The target is a TetR family transcriptional regulator from Acidimicrobiaceae.

Target sequence: MGRPKVAILSTVGIVKAAIEILDREGEDEFTLSRVADRLGVKTSSLYNHIRSKDELVELIREVVVEPIDTEAFRRLPWDEAMLVWARSYRSAFAAHPNSIKLLSTRAIRAPIVLQMYEQEVSSMVGAGWPVEDCVPVINAIENFILGSALDLVAPTVMIDTDGRSDEVPLLTKAVKRDDGKRADGAFEIGLTALIDGFRMRLRSFVDSFDDRS

Starting binder: DEIEIMEIVIEDELKNIEETIEEIEEAGDDDEKKKIYKKALKYHKKQLKNNLKRFKKLKKRSQ

Predicted structure:
Amino acid sequence: MGRPKVAILSTVGIVKAAIEILDREGEDEFTLSRVADRLGVKTSSLYNHIRSKDELVELIREVVVEPIDTEAFRRLPWDEAMLVWARSYRSAFAAHPNSIKLLSTRAIRAPIVLQMYEQEVSSMVGAGWPVEDCVPVINAIENFILGSALDLVAPTVMIDTDGRSDEVPLLTKAVKRDDGKRADGAFEIGLTALIDGFRMRLRSFVDSFDDRS
Amino acid sequence: DEIEIMEIVIEDELKNIEETIEEIEEAGDDDEKKKIYKKALKYHKKQLKNNLKRFKKLKKRSQ
Repeated sequence: MGRPKVAILSTVGIVKAAIEILDREGEDEFTLSRVADRLGVKTSSLYNHIRSKDELVELIREVVVEPIDTEAFRRLPWDEAMLVWARSYRSAFAAHPNSIKLLSTRAIRAPIVLQMYEQEVSSMVGAGWPVEDCVPVINAIENFILGSALDLVAPTVMIDTDGRSDEVPLLTKAVKRDDGKRADGAFEIGLTALIDGFRMRLRSFVDSFDDRS
Repeated sequence: DEIEIMEIVIEDELKNIEETIEEIEEAGDDDEKKKIYKKALKYHKKQLKNNLKRFKKLKKRSQ
């Protein structure tokens, strides 16, 4: 049975091929020539659809972050929304762990993604956050989320005391064999602590505003 | 600066109230979705009230 002609090249097809390269082969293999090779086209043909590698990265960002529940900030208080948002954010990046470095080390320019941040900031300032504190708080939580997403693809046993239990008896007791839940447990403990700390910080700002004459 | 930020916040809260009402109307027979957005509506109304009070304080302080 003969093969059909190569499908018409599209921006969606280019983005999908790029994500497949990232997921299977890692960031070091992500180049425009590699994307073109996977699609069976010349690299120059990609430029009919994208203006640069940077534009392709922003399109990849849109796909990777699309499952993140930013709408939680419309339906929940800022702190409850952050819990829902953080869990969805972690899941979105855990599905594409090889995209984390690529997306976290390049400036965010995609308008759809900037609107997601606008929703987050709007919720926070509406709750009484000074506008200048919103992005640092969001970034702090994001840095924690991304570390936790990487932890999900880390080995089940990260701290291996096998054969050395007598040398590190307290560590051995502290390490639990329920390592299938280790990353989730660490994430929830850390997320809860971060949100509790930020609740206290917001209360301080609100109290200071009320005390000004 | 603070006054301009509060104007944007109040406009966003009014938009959130409008959109939340639309979500309740669009939910139809989905009782769980209605419950979620009715709670959100109560929250947005309370937050609007608080921010209108803050806005009045800011305007008074700037006079």

All structures and binding effects described here were predicted by computation, not measured in a laboratory.

## Variant 1: Q47E

Gln47, on the binder's second helix, rested against target Gly126. Computed against the starting design, Q47E was about flat for binding, so the start remained the incumbent. Glutamate, similar in shape, kept the contact, and its charge apparently mattered little.

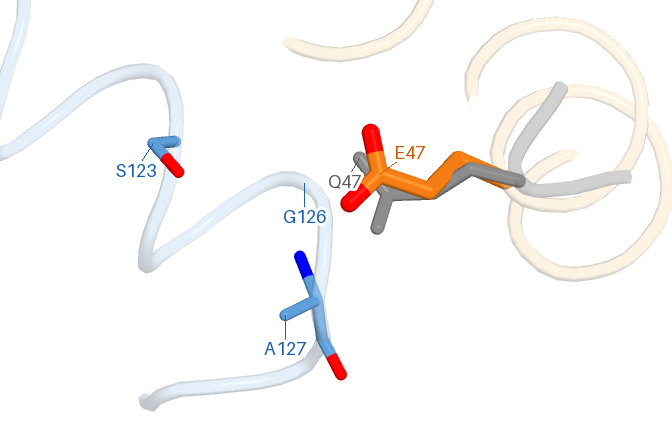
Q47E near target Ser123, Gly126 and Ala127, with the old side chain gray, the new one orange and target residues blue. Dashes in these pictures mark polar contacts in a single prediction; only those that persist from model to model count as bonds in the text.

## Variant 2: I5E/Y37Q

Ile5, on the first helix, met target Val131, while Tyr37, on the second, lay against target Arg75. Scoring I5E/Y37Q suggested far poorer binding. No reliable bound arrangement emerged. Putting a charge beside valine or removing the aromatic ring could each have been costly.

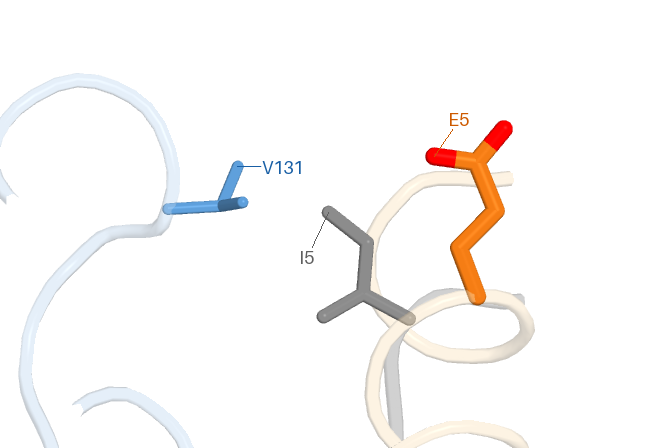
I5E near target Val131, with the variant superimposed on the earlier design's pose.

## Variant 3: H44N/Q47L

Binder His44 hydrogen-bonded to the backbone of target Arg74, and Gln47 still met target Gly126. H44N/Q47L strengthened predicted binding and became the incumbent. Asn44 kept the backbone bond, while Leu47 only grazed Gly126. Binder Asn16 gained contact and hydrogen bonds with Arg74, though binder Lys57 lost its salt bridge to target Asp210. A closer fit around Arg74 may have helped, but neither edit could be credited alone.

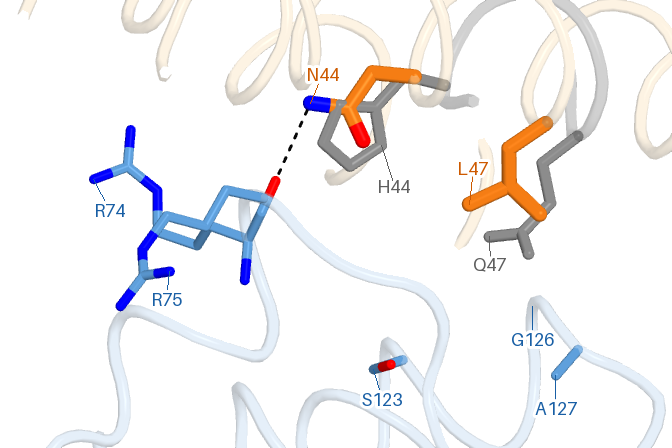
H44N/Q47L near target Arg74, Arg75, Ser123, Gly126 and Ala127.

## Variant 4: E13I

Glu13, on the binder's first helix, just brushed target Gly126. Computed against the incumbent, E13I was positive for binding and was carried forward. Ile13 made no lasting target contact. Binder Tyr43 gained contact with target Arg75, while Asn16 lost its bond to the Arg74 backbone. Removing an unpaired charge from the interface's edge may have helped, but the contacts did not explain the gain.

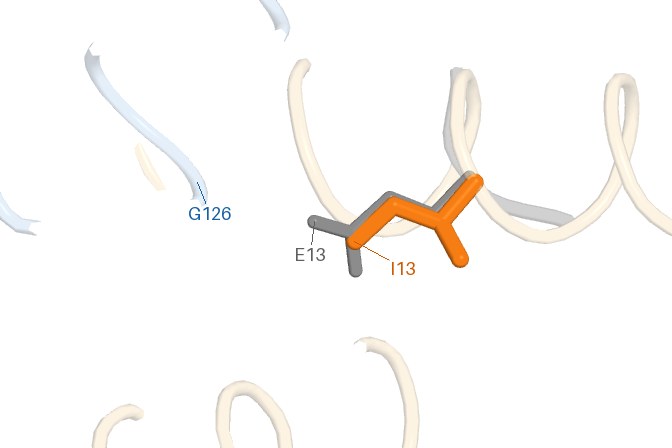
E13I near target Gly126.

## Variant 5: N16K/A40I

Binder Asn16 touched and hydrogen-bonded to target Arg74, and Ala40 sat against target Arg75. Scoring N16K/A40I suggested much poorer binding. Lys16 bonded to target Ser122 instead, and Ile40 still met Arg75, but binder Tyr43 lost contact with Arg75 and target Leu76. A positive charge near arginine, or crowding by the branched isoleucine, may have disturbed this patch.

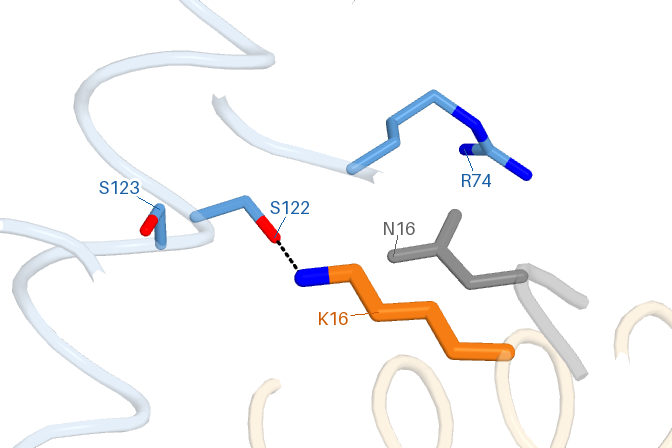
N16K near target Arg74, Ser122 and Ser123.

## Variant 6: I36N/L58H

On the binder's second helix, Ile36 lightly touched target Arg75, and Leu58 skimmed target Phe209 and Arg212. I36N/L58H greatly weakened predicted binding. Neither new residue held a target contact. Binder Tyr43 lost Arg75, Arg54 lost Phe209, and Arg61 lost its bond to the Phe209 backbone. One or both hydrophobic side chains may have been supporting their neighbors' contacts.

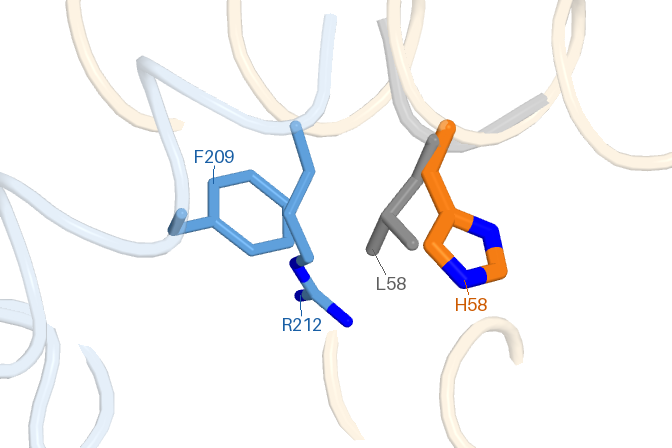
L58H near target Phe209 and Arg212.

## Variant 7: R61W

Arg61, near the binder's C-terminus, hydrogen-bonded to the backbones of target Phe209 and Arg212. It also lay against target Ser213 and Arg212, despite sharing the latter's charge. The computed effect of R61W on binding was roughly flat, and the incumbent stayed. Tryptophan lost the bonds but leaned on Phe209 and Arg212. Aromatic contact and relief from repulsion plausibly offset the loss.

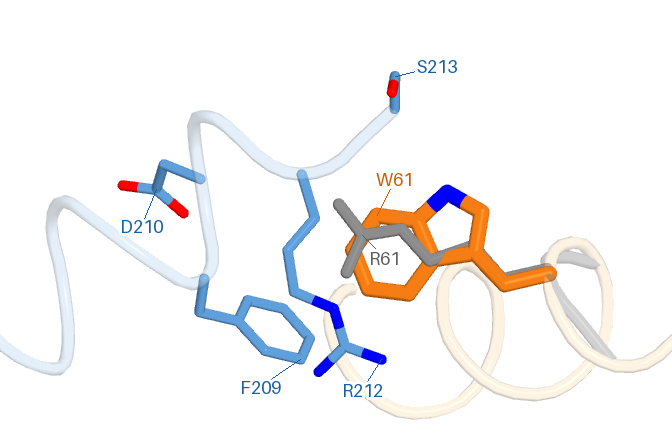
R61W near target Phe209, Asp210, Arg212 and Ser213.

## Variant 8: R54Q

Arg54, on the binder's second helix, lay against target Phe209. Scoring R54Q suggested poorer binding. Glutamine still reached Phe209, but binder Arg61 lost its backbone bond there and Tyr43 lost target Arg75. Arginine's length and flat, positive tip may have suited the aromatic ring better than a neutral amide did.

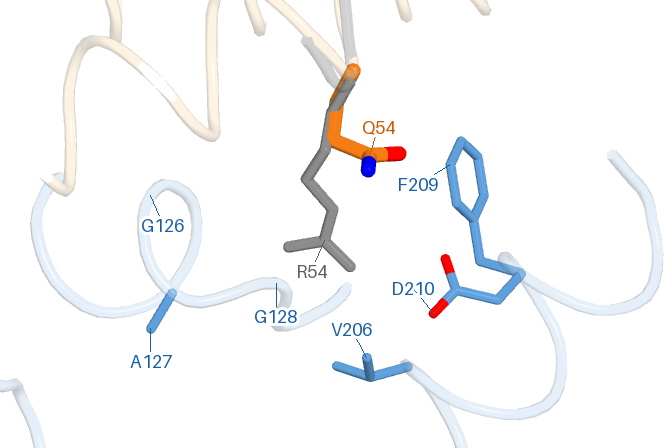
R54Q near target Gly126, Ala127, Gly128, Val206, Phe209 and Asp210.

## Variant 9: N16Y/A40L

Binder Asn16 offered target Arg74 a hydrogen bond, and Ala40 fitted against target Arg75. N16Y/A40L sharply weakened modelled binding. Both replacements touched the same arginines, but Tyr16 made no hydrogen bond. Binder Asn44 lost its bond to Arg74, Tyr43 lost Arg75, and Asn51 lost its close fit against target Gly126. As with N16K/A40I, both positions had grown, suggesting limited room at one or both.

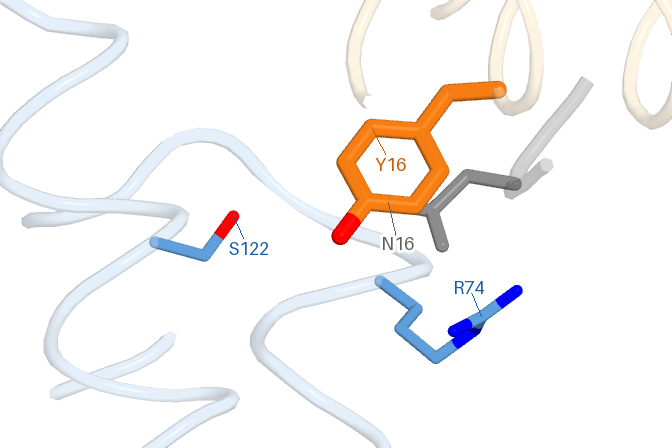
N16Y near target Arg74 and Ser122.

## Variant 10: R61H

Binder Arg61 spanned target Phe209, Arg212 and Ser213, bonding to the backbone of the first two. Computed against the incumbent, R61H was about neutral for binding and was not kept. Histidine bonded to the Ser213 backbone, while binder Lys57 took over the bonds to Phe209 and Arg212. Together with R61W, this suggested that the site could be satisfied in several ways.

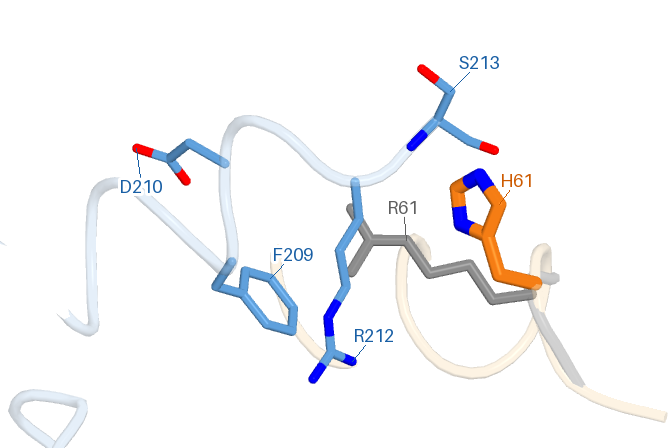
R61H near target Phe209, Asp210, Arg212 and Ser213.

## Variant 11: Y43W/L58R

Binder Tyr43 covered target Arg75, Leu76 and Pro77, while Leu58 grazed target Phe209 and Arg212. Scoring Y43W/L58R suggested far poorer binding. Trp43 retained only Leu76 and Pro77. Arg58 put a positive charge beside Arg212, and binder Arg61 lost its backbone bonds and its contact with target Ser213. Repulsion was a plausible cause, though the bulkier tryptophan could also have contributed.

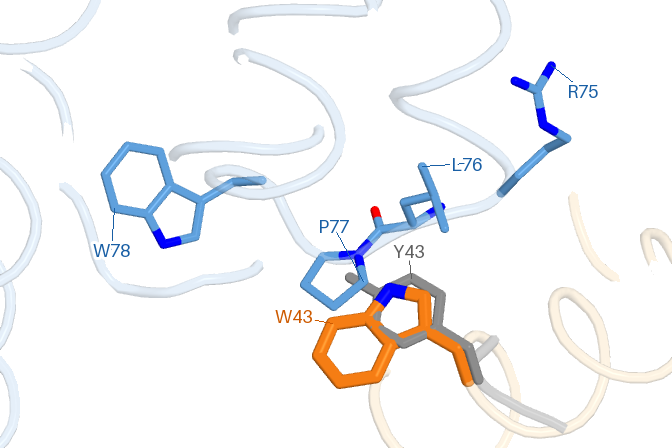
Y43W near target Arg75, Leu76, Pro77 and Trp78.

## Variant 12: K46R

Lys46, on the binder's second helix, had no persistent target contact. K46R left predicted binding essentially as it was, and the incumbent stood. Arginine made no stable contact either, so exchanging one positive side chain for another probably changed little that the target encountered.

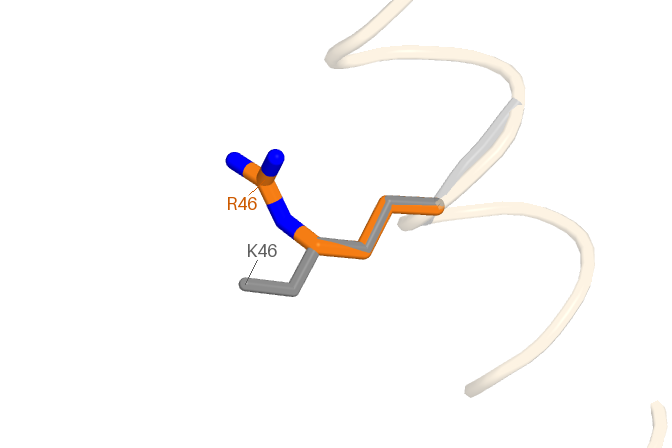
K46R, with no target residue close enough to be drawn.

## Variant 13: D12S/N51Q

Binder Asp12 hydrogen-bonded to target Ser122 while sitting near the similarly charged target Glu118. Binder Asn51 nestled against target Gly126 and bonded to its backbone. D12S/N51Q was computed to be negative for binding. Ser12 kept its bond without the repulsion, and Gln51 bonded to both the Val125 and Gly126 backbones but lost the close fit. Binder Asn16 switched from target Arg74 to Ser122, and Tyr43 lost target Arg75. This rearrangement may have outweighed the gains, which included binder Glu23 reaching Arg74.

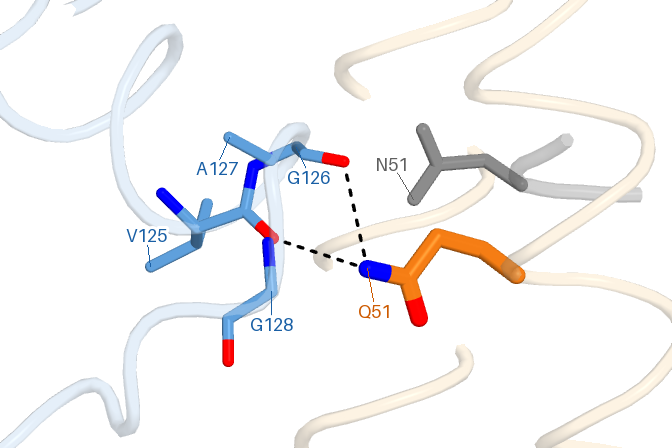
N51Q near target Val125, Gly126, Ala127 and Gly128.

## Variant 14: R54L

Binder Arg54 still rested on target Phe209. Scoring R54L suggested weaker binding. Leucine preserved that contact, but binder Arg61 no longer lay against target Arg212 and Ser213. Since both polar glutamine and hydrophobic leucine fell short, merely touching Phe209 seemed insufficient. Arginine's reach or charge may have helped seat this end of the helix.

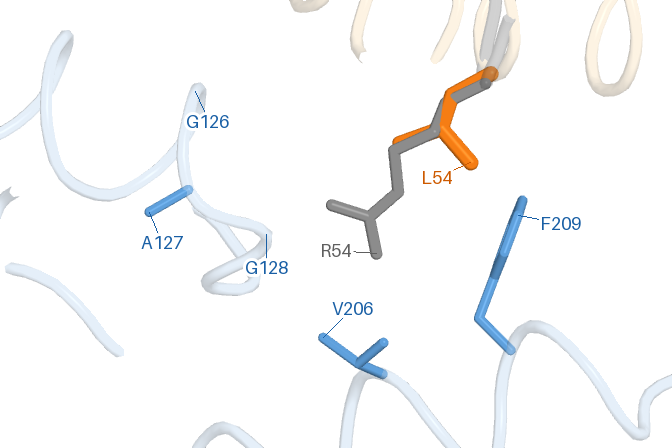
R54L near target Gly126, Ala127, Gly128, Val206 and Phe209.

## Variant 15: M6T/K34L

Neither Met6, on the binder's first helix, nor Lys34, on its second, maintained a target contact. M6T/K34L strengthened predicted binding and became the incumbent. The new residues also stayed clear of the target. Binder Glu23 gained salt bridges to target Arg74 and Arg75, and Arg61 settled against target Phe209, while Asn16 lost its bond to Arg74 and Tyr43 lost Arg75. A shift in helix placement may have been responsible, but the contacts did not reveal how, or through which edit.

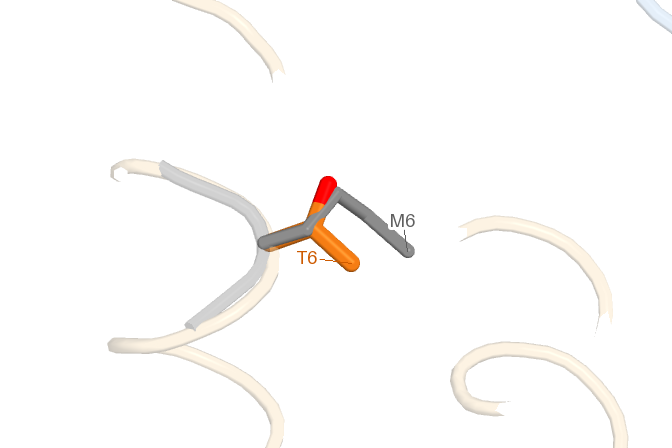
M6T, with no target residue near enough to be drawn.

## What the predictions favored

The best design carried M6T/E13I/K34L/H44N/Q47L. Its predicted binding was far better than that of the start, and its interface was modelled with confidence.

Final binder: DEIEITEIVIEDILKNIEETIEEIEEAGDDDEKLKIYKKALKYNKKLLKNNLKRFKKLKKRSQ

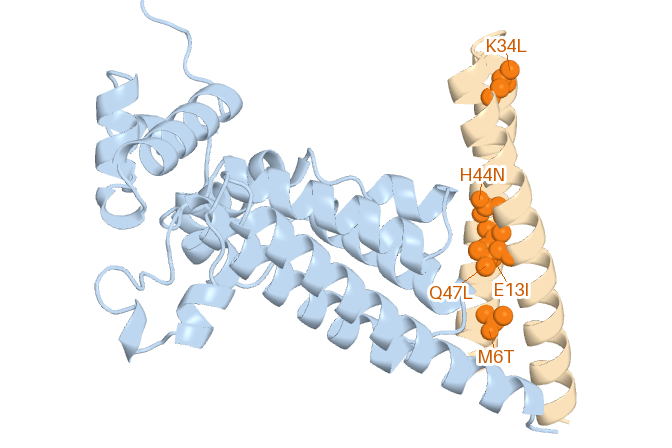
The final complex, with the target pale blue, the binder pale orange and side chains that differ from the start as orange spheres.

Around target Arg74 and Arg75, the predictions favored acidic partners in binder Glu19 and Glu23, a backbone hydrogen bond from Asn44, and compact Asn16 and Ala40. Binder Tyr37 supplied an aromatic surface for Arg75, as Tyr43 did for target Leu76 and Pro77.

Hydrophobic binder Ile5 and Val9 met target Val131 and Val125, while the short, polar Asp12 and Asn51 bonded to target Ser122 and Gly126. At target Phe209, the predictions favored arginine at binder position 54, accompanied by hydrophobic Leu58. Binder Lys57 and Glu2 paired with target Asp210 and Arg212. Positions 46 and 61 tolerated the replacements tried, and four of the five retained edits lay outside the main contacts.

The clearest thing to avoid was replacing Arg54 with a shorter, neutral residue. The predictions also argued against enlarging positions 16 and 40 together, and against polar or charged replacements for Ile5, Ile36, Tyr37 and Leu58, although those warnings came from paired edits and could not be pinned on any single position.